# Fitting a minibinder to a Tat pathway signal sequence domain protein

An arginine sits in a loop of the target, its long, positively charged side chain just ahead of a run of valine, alanine and leucine. This stretch and its neighboring strands form the site for a 74-residue minibinder. The target is a Tat pathway signal sequence domain protein from Paracoccaceae.

Target sequence: MAVLSRLFALALLAASPATAQTDPVHLELNALHPRDGACQMVFVAQNDSGADLERLVLEAVLFDPDGRVAALTLLDMQDLPAGRMRVRSFEIAGLACDQVSRLLINGVSACEPEGPGCAQPLALESRVPVEVLQ

Starting binder: GLSMEEVEELLMEKLFEMKKEEGGMFTYTRAELKKIYSDFMKENGHDIDDDEELEEALNEFLLAIIEYLKEQRR

The two are predicted to dock like this:
Amino acid sequence: MAVLSRLFALALLAASPATAQTDPVHLELNALHPRDGACQMVFVAQNDSGADLERLVLEAVLFDPDGRVAALTLLDMQDLPAGRMRVRSFEIAGLACDQVSRLLINGVSACEPEGPGCAQPLALESRVPVEVLQ
Amino acid sequence: GLSMEEVEELLMEKLFEMKKEEGGMFTYTRAELKKIYSDFMKENGHDIDDDEELEEALNEFLLAIIEYLKEQRR
């Protein structure tokens, strides 16, 4: 019974969980859907901060394949309750999806209430051939 | 008359004023910004009639806006 405990002592020093500190909001660009005369962007947001967000608005810049500004927009993520995942879609009229090469999160335009859910940098991911930056 | 740079500063202020009045919500494509920019510059004495020159001036203006907005958050 005492022999197994020696091997586990070394593992305990290496097995610290990732810090209990939660990440800020996770934001994934999940899809681009061509629409008649528009591009619909689909985001998946996950709030792992431990605090409810009543309002999150992100400032975004879209760049085209030539590196020119294709659009300036706000992304109203609305409410993001603690521990919840939300799918938010944004349609930009007059923009073709093939004109979107990179998406820059230029900043946070609104974040209410102030707290850990407002922390930057955001955790960013993309499932499409559009690079998401901050 | 105002210089091109001074007119661009006025346009930037105008765009931010519109942002405030709409509750901070806006969306602009490059085509929309091109029309706004070209019309405003012309109204203020800077008619940019060469399309290539207009596109270059617009892109520089937009990059300056993006940089300005980013620096306000410091």

All structures and effects on binding here are computed, with none measured in the lab.

In the starting model, a short binder strand and the loop before it form backbone hydrogen bonds with target Leu72 and Leu74. The binder's second helix meets target Arg68, Val69 and Ala70, while its third runs from that same spot across to target Glu59. Each mutant is made from the best design so far, called the current lead.

## The binder's loop and third helix

Would you expect M25V to help this binder engage the target?

Result: No, it is predicted to hinder engagement. Binder Met25 lies in a loop and rests against target Leu74 and Asp76, which the shorter valine only grazes. Lost reach may be the cause, though the hydrogen bond from binder Asn59 to the backbone of target Val69 also disappears.

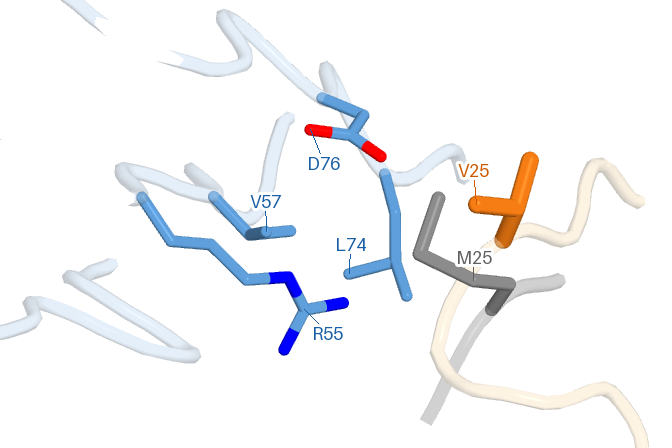
M25V, with the old side chain in gray, the new one in orange, and target Arg55, Val57, Leu74 and Asp76 in blue. Each close-up shows one of several predicted models, with close polar atoms joined by dashes; the text counts only contacts that most of the models share.

Would you expect I66Y to loosen the binder's hold?

Result: Yes, the predicted hold loosens greatly. Binder Ile66, on the third helix, nestles against target Val61 and Leu72, and its backbone hydrogen-bonds to target Asn106. With tyrosine, the binder cannot be placed reliably. The large ring is plausibly too much for this nonpolar patch.

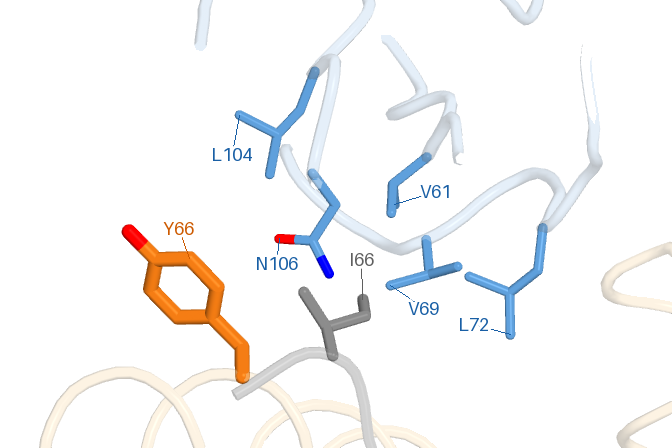
I66Y laid onto the earlier design's pose, near target Val61, Leu72 and Asn106.

Which word fits the binding of the I25 mutant, made by the change M25I: stronger or weaker?

Result: Neither, as it is predicted to be about equal. Isoleucine keeps the contact with target Leu74 and gives up the one with Asp76. Set beside valine, this suggests that reaching the leucine is the more useful job here. The current lead keeps Met25.

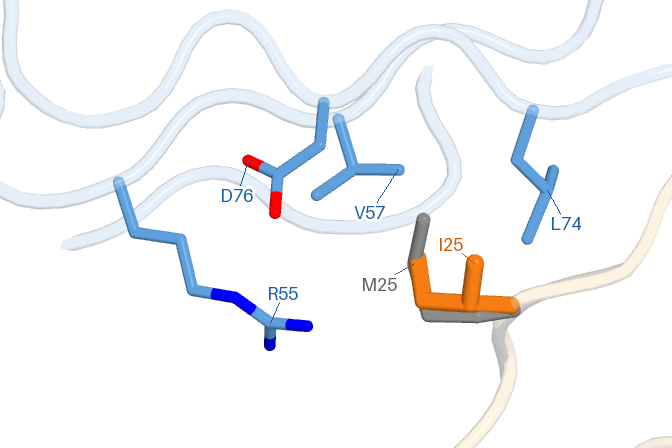
M25I beside target Leu74 and Asp76.

Would N59L strengthen the binder's grip?

Result: No, the modelled grip is far weaker. On the third helix, binder Asn59 leans on target Arg68 and hydrogen-bonds to the backbone of Val69. Leucine is similar in size but has no amide to make that bond, and it finds no lasting contact. Binder Leu33 also parts from target Leu72, so the disturbance seems to spread.

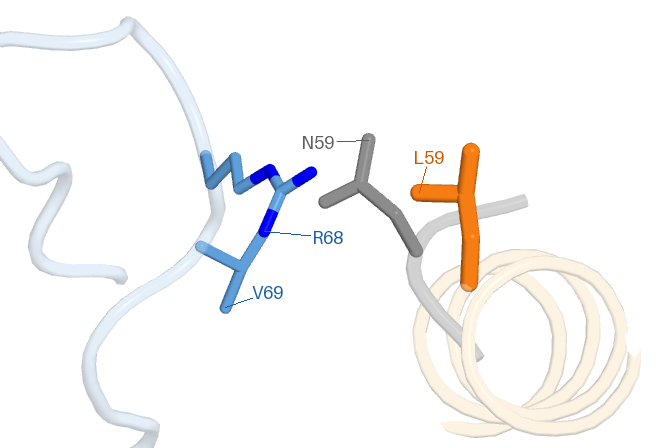
N59L beside target Arg68 and Val69.

How does R73K alter the interaction between binder and target?

Result: The computed interaction is diminished. Near the end of the third helix, binder Arg73 forms a salt bridge with target Glu59, lies against Gly107 and hydrogen-bonds to the backbone of Val108. Lysine keeps the charge but sustains none of these contacts, probably because it lacks arginine's reach and broad array of hydrogen-bond donors.

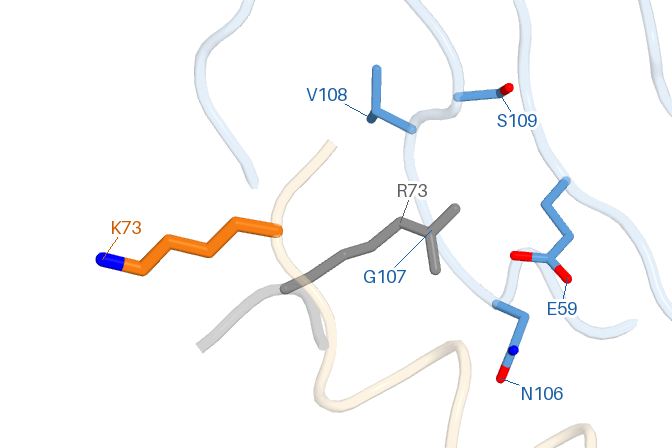
R73K with target Glu59, Gly107 and Val108.

Is the I66Q mutant going to bind the target worse?

Result: Yes, far worse in the prediction. Glutamine puts a polar amide where isoleucine meets target Val61 and Leu72, and no dependable bound arrangement emerges. A likely reason is that burying an amide costs it its bonds to water, which nonpolar neighbors cannot replace.

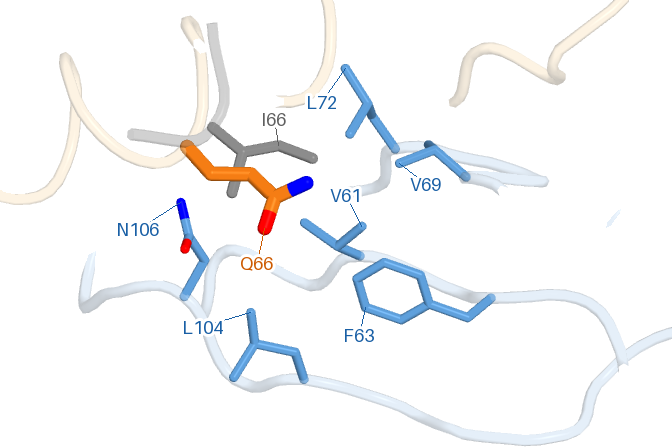
I66Q among target Val61, Phe63, Leu72 and Leu104.

Would you expect I66A to help the binder engage?

Result: No, engagement is expected to suffer badly. Alanine preserves the backbone hydrogen bond to target Asn106 but falls short of Val61 and Leu72. A new contact between binder Leu63 and target Val69 does not make up for it. The value of Ile66 appears to lie in filling this space with a nonpolar side chain of suitable size.

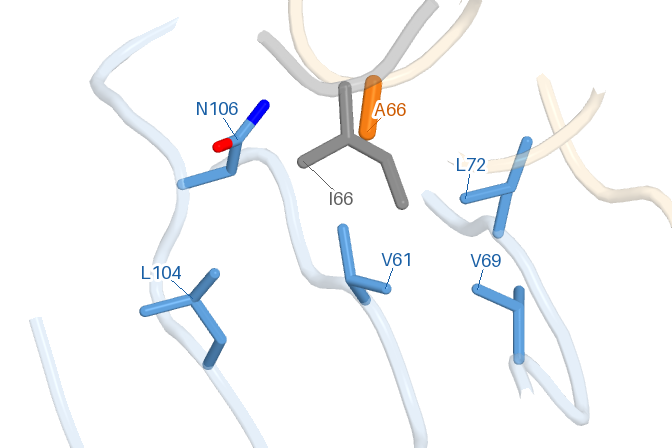
I66A with target Val61, Leu72 and Asn106.

## The target's arginine loop and the surrounding surface

Would you expect N59Q to loosen the hold on the target?

Result: No, the predicted hold tightens greatly, and this mutant becomes the current lead. Like asparagine, glutamine touches target Arg68 and hydrogen-bonds to the backbone of Val69. Elsewhere, binder Phe26 now meets target Thr73 and bonds to it through its own backbone. The extra methylene may let the amide keep its bond while the binder settles better along the target strand.

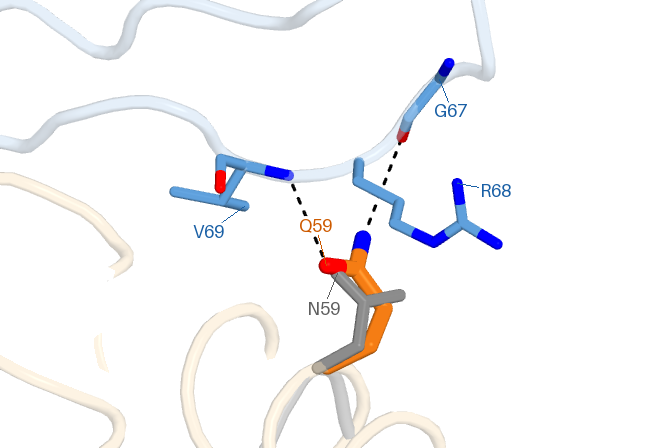
N59Q beside target Gly67, Arg68 and Val69.

Is binding stronger or weaker with T27W?

Result: Weaker, by prediction. Thr27, on the binder's short strand, touches target Thr73 and Ile92 and hydrogen-bonds to the former. Tryptophan touches both but loses the bond, and neighboring binder Phe26 loses its packing against target Thr73 and Leu74. A small hydroxyl-bearing side chain seems to suit this spot better than a bulky ring.

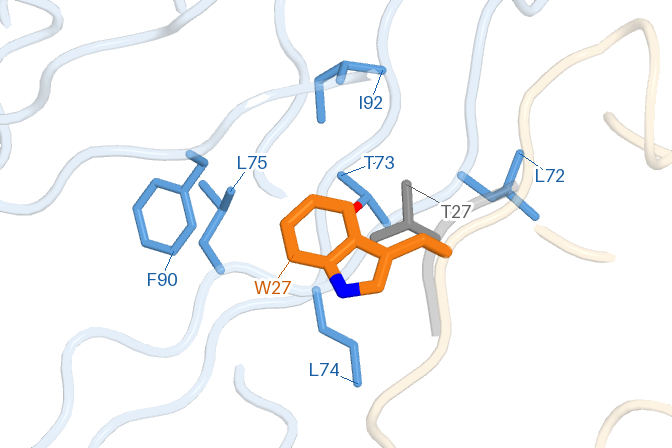
T27W with target Thr73, Leu74, Phe90 and Ile92.

Would R73K strengthen the grip now that the binder carries Gln59?

Result: No, it again weakens the modelled grip. In the current lead, Arg73 pairs with target Glu59 and lies against Gly107 and Ser109. Lysine merely brushes target Glu59, Val108 and Ser109. The same outcome in two backgrounds supports the idea that positive charge alone is not enough here.

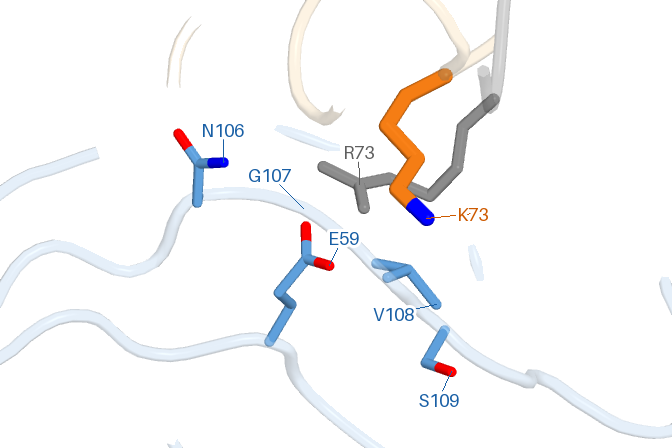
R73K in the Gln59 binder, near target Glu59, Val108 and Ser109.

What does D47E do to the interaction?

Result: It leaves the computed interaction essentially unaltered. Binder position 47 is in a loop, where neither aspartate nor glutamate keeps in contact with the target. The change also preserves the negative charge, so little effect is unsurprising. Asp47 stays.

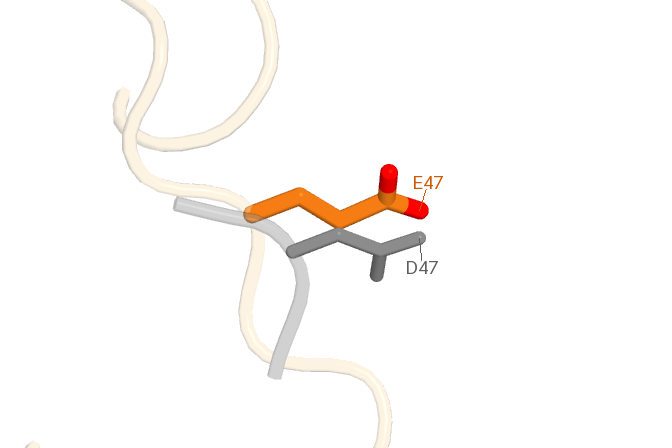
D47E, with no target residue close enough to be drawn.

Is the Q59W mutant going to bind worse?

Result: Yes, predicted binding is much worse. Tryptophan rests on target Val69 but gives up glutamine's hydrogen bond to that residue's backbone, along with the Arg68 contact. Binder Arg30 loses its own bond to target Val69, and binder Phe26 leaves target Thr73. A new salt bridge from binder Glu55 to target Arg68 apparently cannot offset these losses.

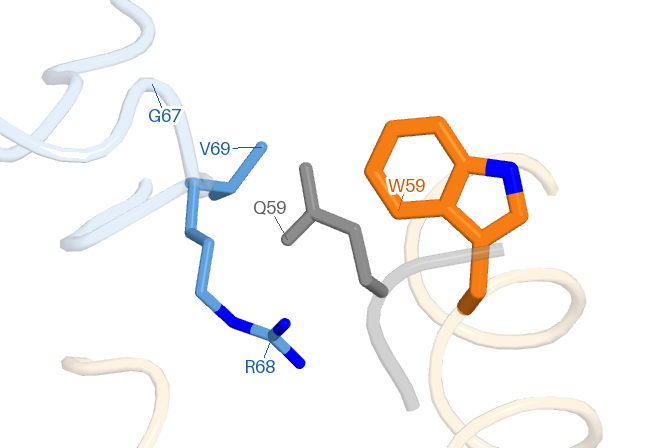
Q59W beside target Gly67, Arg68 and Val69.

Would you expect R30L to help engagement?

Result: No, it is predicted to hinder it severely. Arg30, on the binder's second helix, sits close to target Arg68, so removing a like charge might look attractive. But it also lies along target Arg68, Val69 and Ala70, bonding to the Val69 backbone with its side chain and to Ala70 backbone to backbone. Leucine still touches Val69 and Ala70, yet both bonds go and the binder shifts. Those bonds probably outweigh any repulsion.

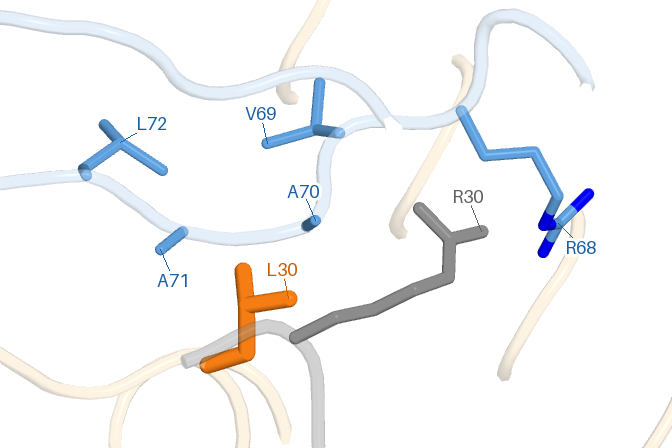
R30L with target Arg68, Val69 and Ala70.

Would you expect Q59V to loosen the hold?

Result: Yes, the computed hold is far looser. Valine cannot reproduce glutamine's hydrogen bond to the backbone of target Val69, and its branched shape is less at home in a helix. The binder's placement is too uncertain to read contacts from, but the outcome agrees with leucine and tryptophan in pointing to a need for an amide.

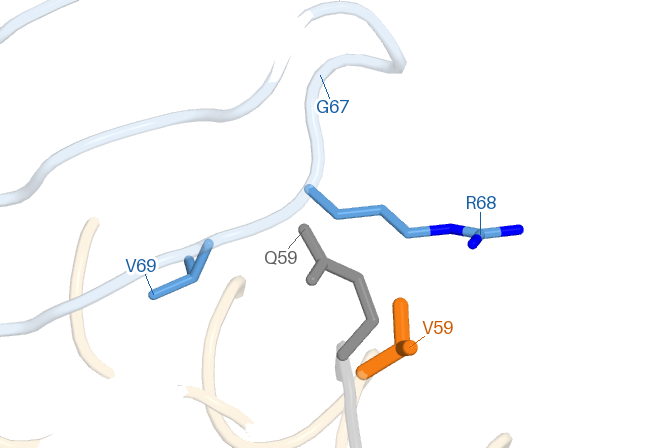
Q59V near target Gly67, Arg68 and Val69.

## Around target Leu72, Leu74 and Glu59

Which word describes binding with Y28R: stronger or weaker?

Result: Stronger, in the prediction, so Arg28 joins Gln59 in the current lead. Both tyrosine and arginine at this binder strand position make a backbone-to-backbone hydrogen bond with target Leu72. Binder Lys19 gains a contact with target Leu74 as binder Met25 loses it, and binder Phe26 no longer rests on target Leu72 or Thr73. These contacts do not clearly explain the gain.

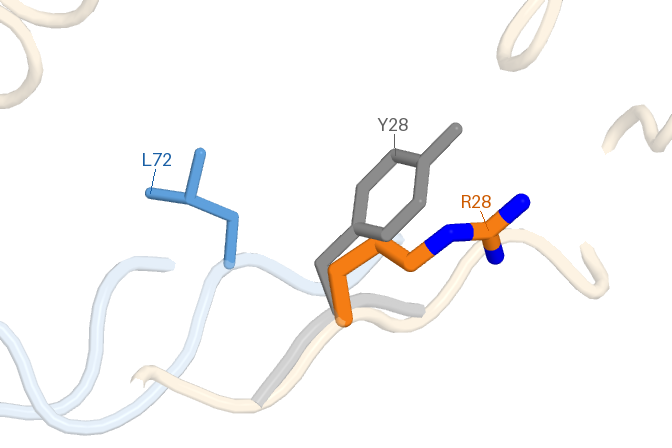
Y28R beside target Leu72.

Would L69Y strengthen the binder's grip?

Result: No, predicted binding stays roughly where it was, and Leu69 is kept. On the binder's third helix, leucine and tyrosine both lie against target Glu59. Binder Phe26 regains target Leu72 and binder Arg73 bonds to the backbone of target Asn106, with no clear benefit. There seems to be room for a ring here.

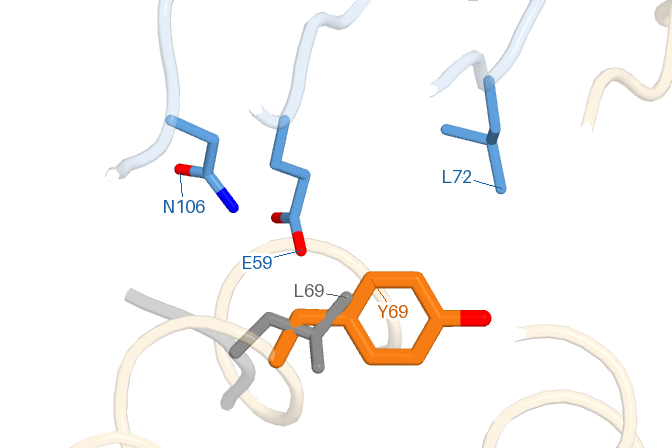
L69Y with target Glu59, Leu72 and Asn106.

How does K19Q alter the interaction?

Result: The modelled interaction is about the same, and Lys19 stays. From the binder's first helix, either side chain reaches target Leu74. A leucine offers no partner for a charge, so the contact probably relies on the carbon chain that both residues provide.

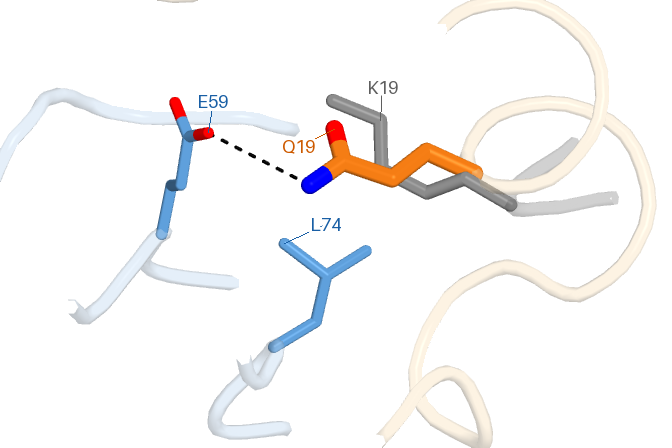
K19Q near target Glu59 and Leu74.

## The whole interface

The best design carries N59Q and Y28R. It is predicted to bind far better than the starting binder, and its interface is modelled with confidence.

Final binder: GLSMEEVEELLMEKLFEMKKEEGGMFTRTRAELKKIYSDFMKENGHDIDDDEELEEALQEFLLAIIEYLKEQRR

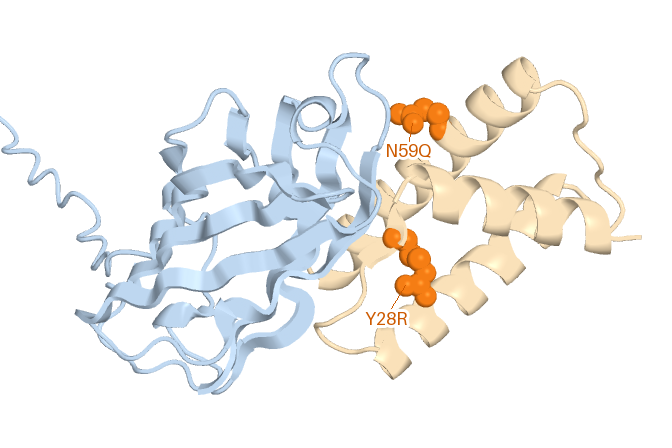
The final complex, with the target in pale blue, the binder in pale orange, and the side chains changed by Y28R and N59Q as orange spheres.

At the target's arginine loop, the predictions favor side chains that donate hydrogen bonds to the backbone. Binder Gln59 bonds to target Gly67 and Val69 in the final model, and binder Arg30 bonds to Val69 as well. Glutamine does far better than asparagine at 59, while leucine, valine or tryptophan there, or leucine at 30, carries a heavy predicted cost.

On the target's strands, they favor a medium-sized nonpolar side chain, binder Ile66, against target Val61 and Leu72. The smaller, polar and aromatic replacements tried all fare much worse. Opposite target Glu59, binder position 73 does better with arginine than with lysine.

Along target Leu72 to Leu74, the favored design keeps its backbone pairing through binder Phe26 and Arg28, with a small, hydrogen-bonding Thr27 between them. Arginine is preferred to tyrosine at 28 for reasons that remain unclear, and tryptophan at 27 and valine at 25 are best avoided. Binder positions 19, 47 and 69 tolerate the changes tried, whereas predicted binding depends most on the glutamine at 59, the arginine at 30 and the isoleucine at 66.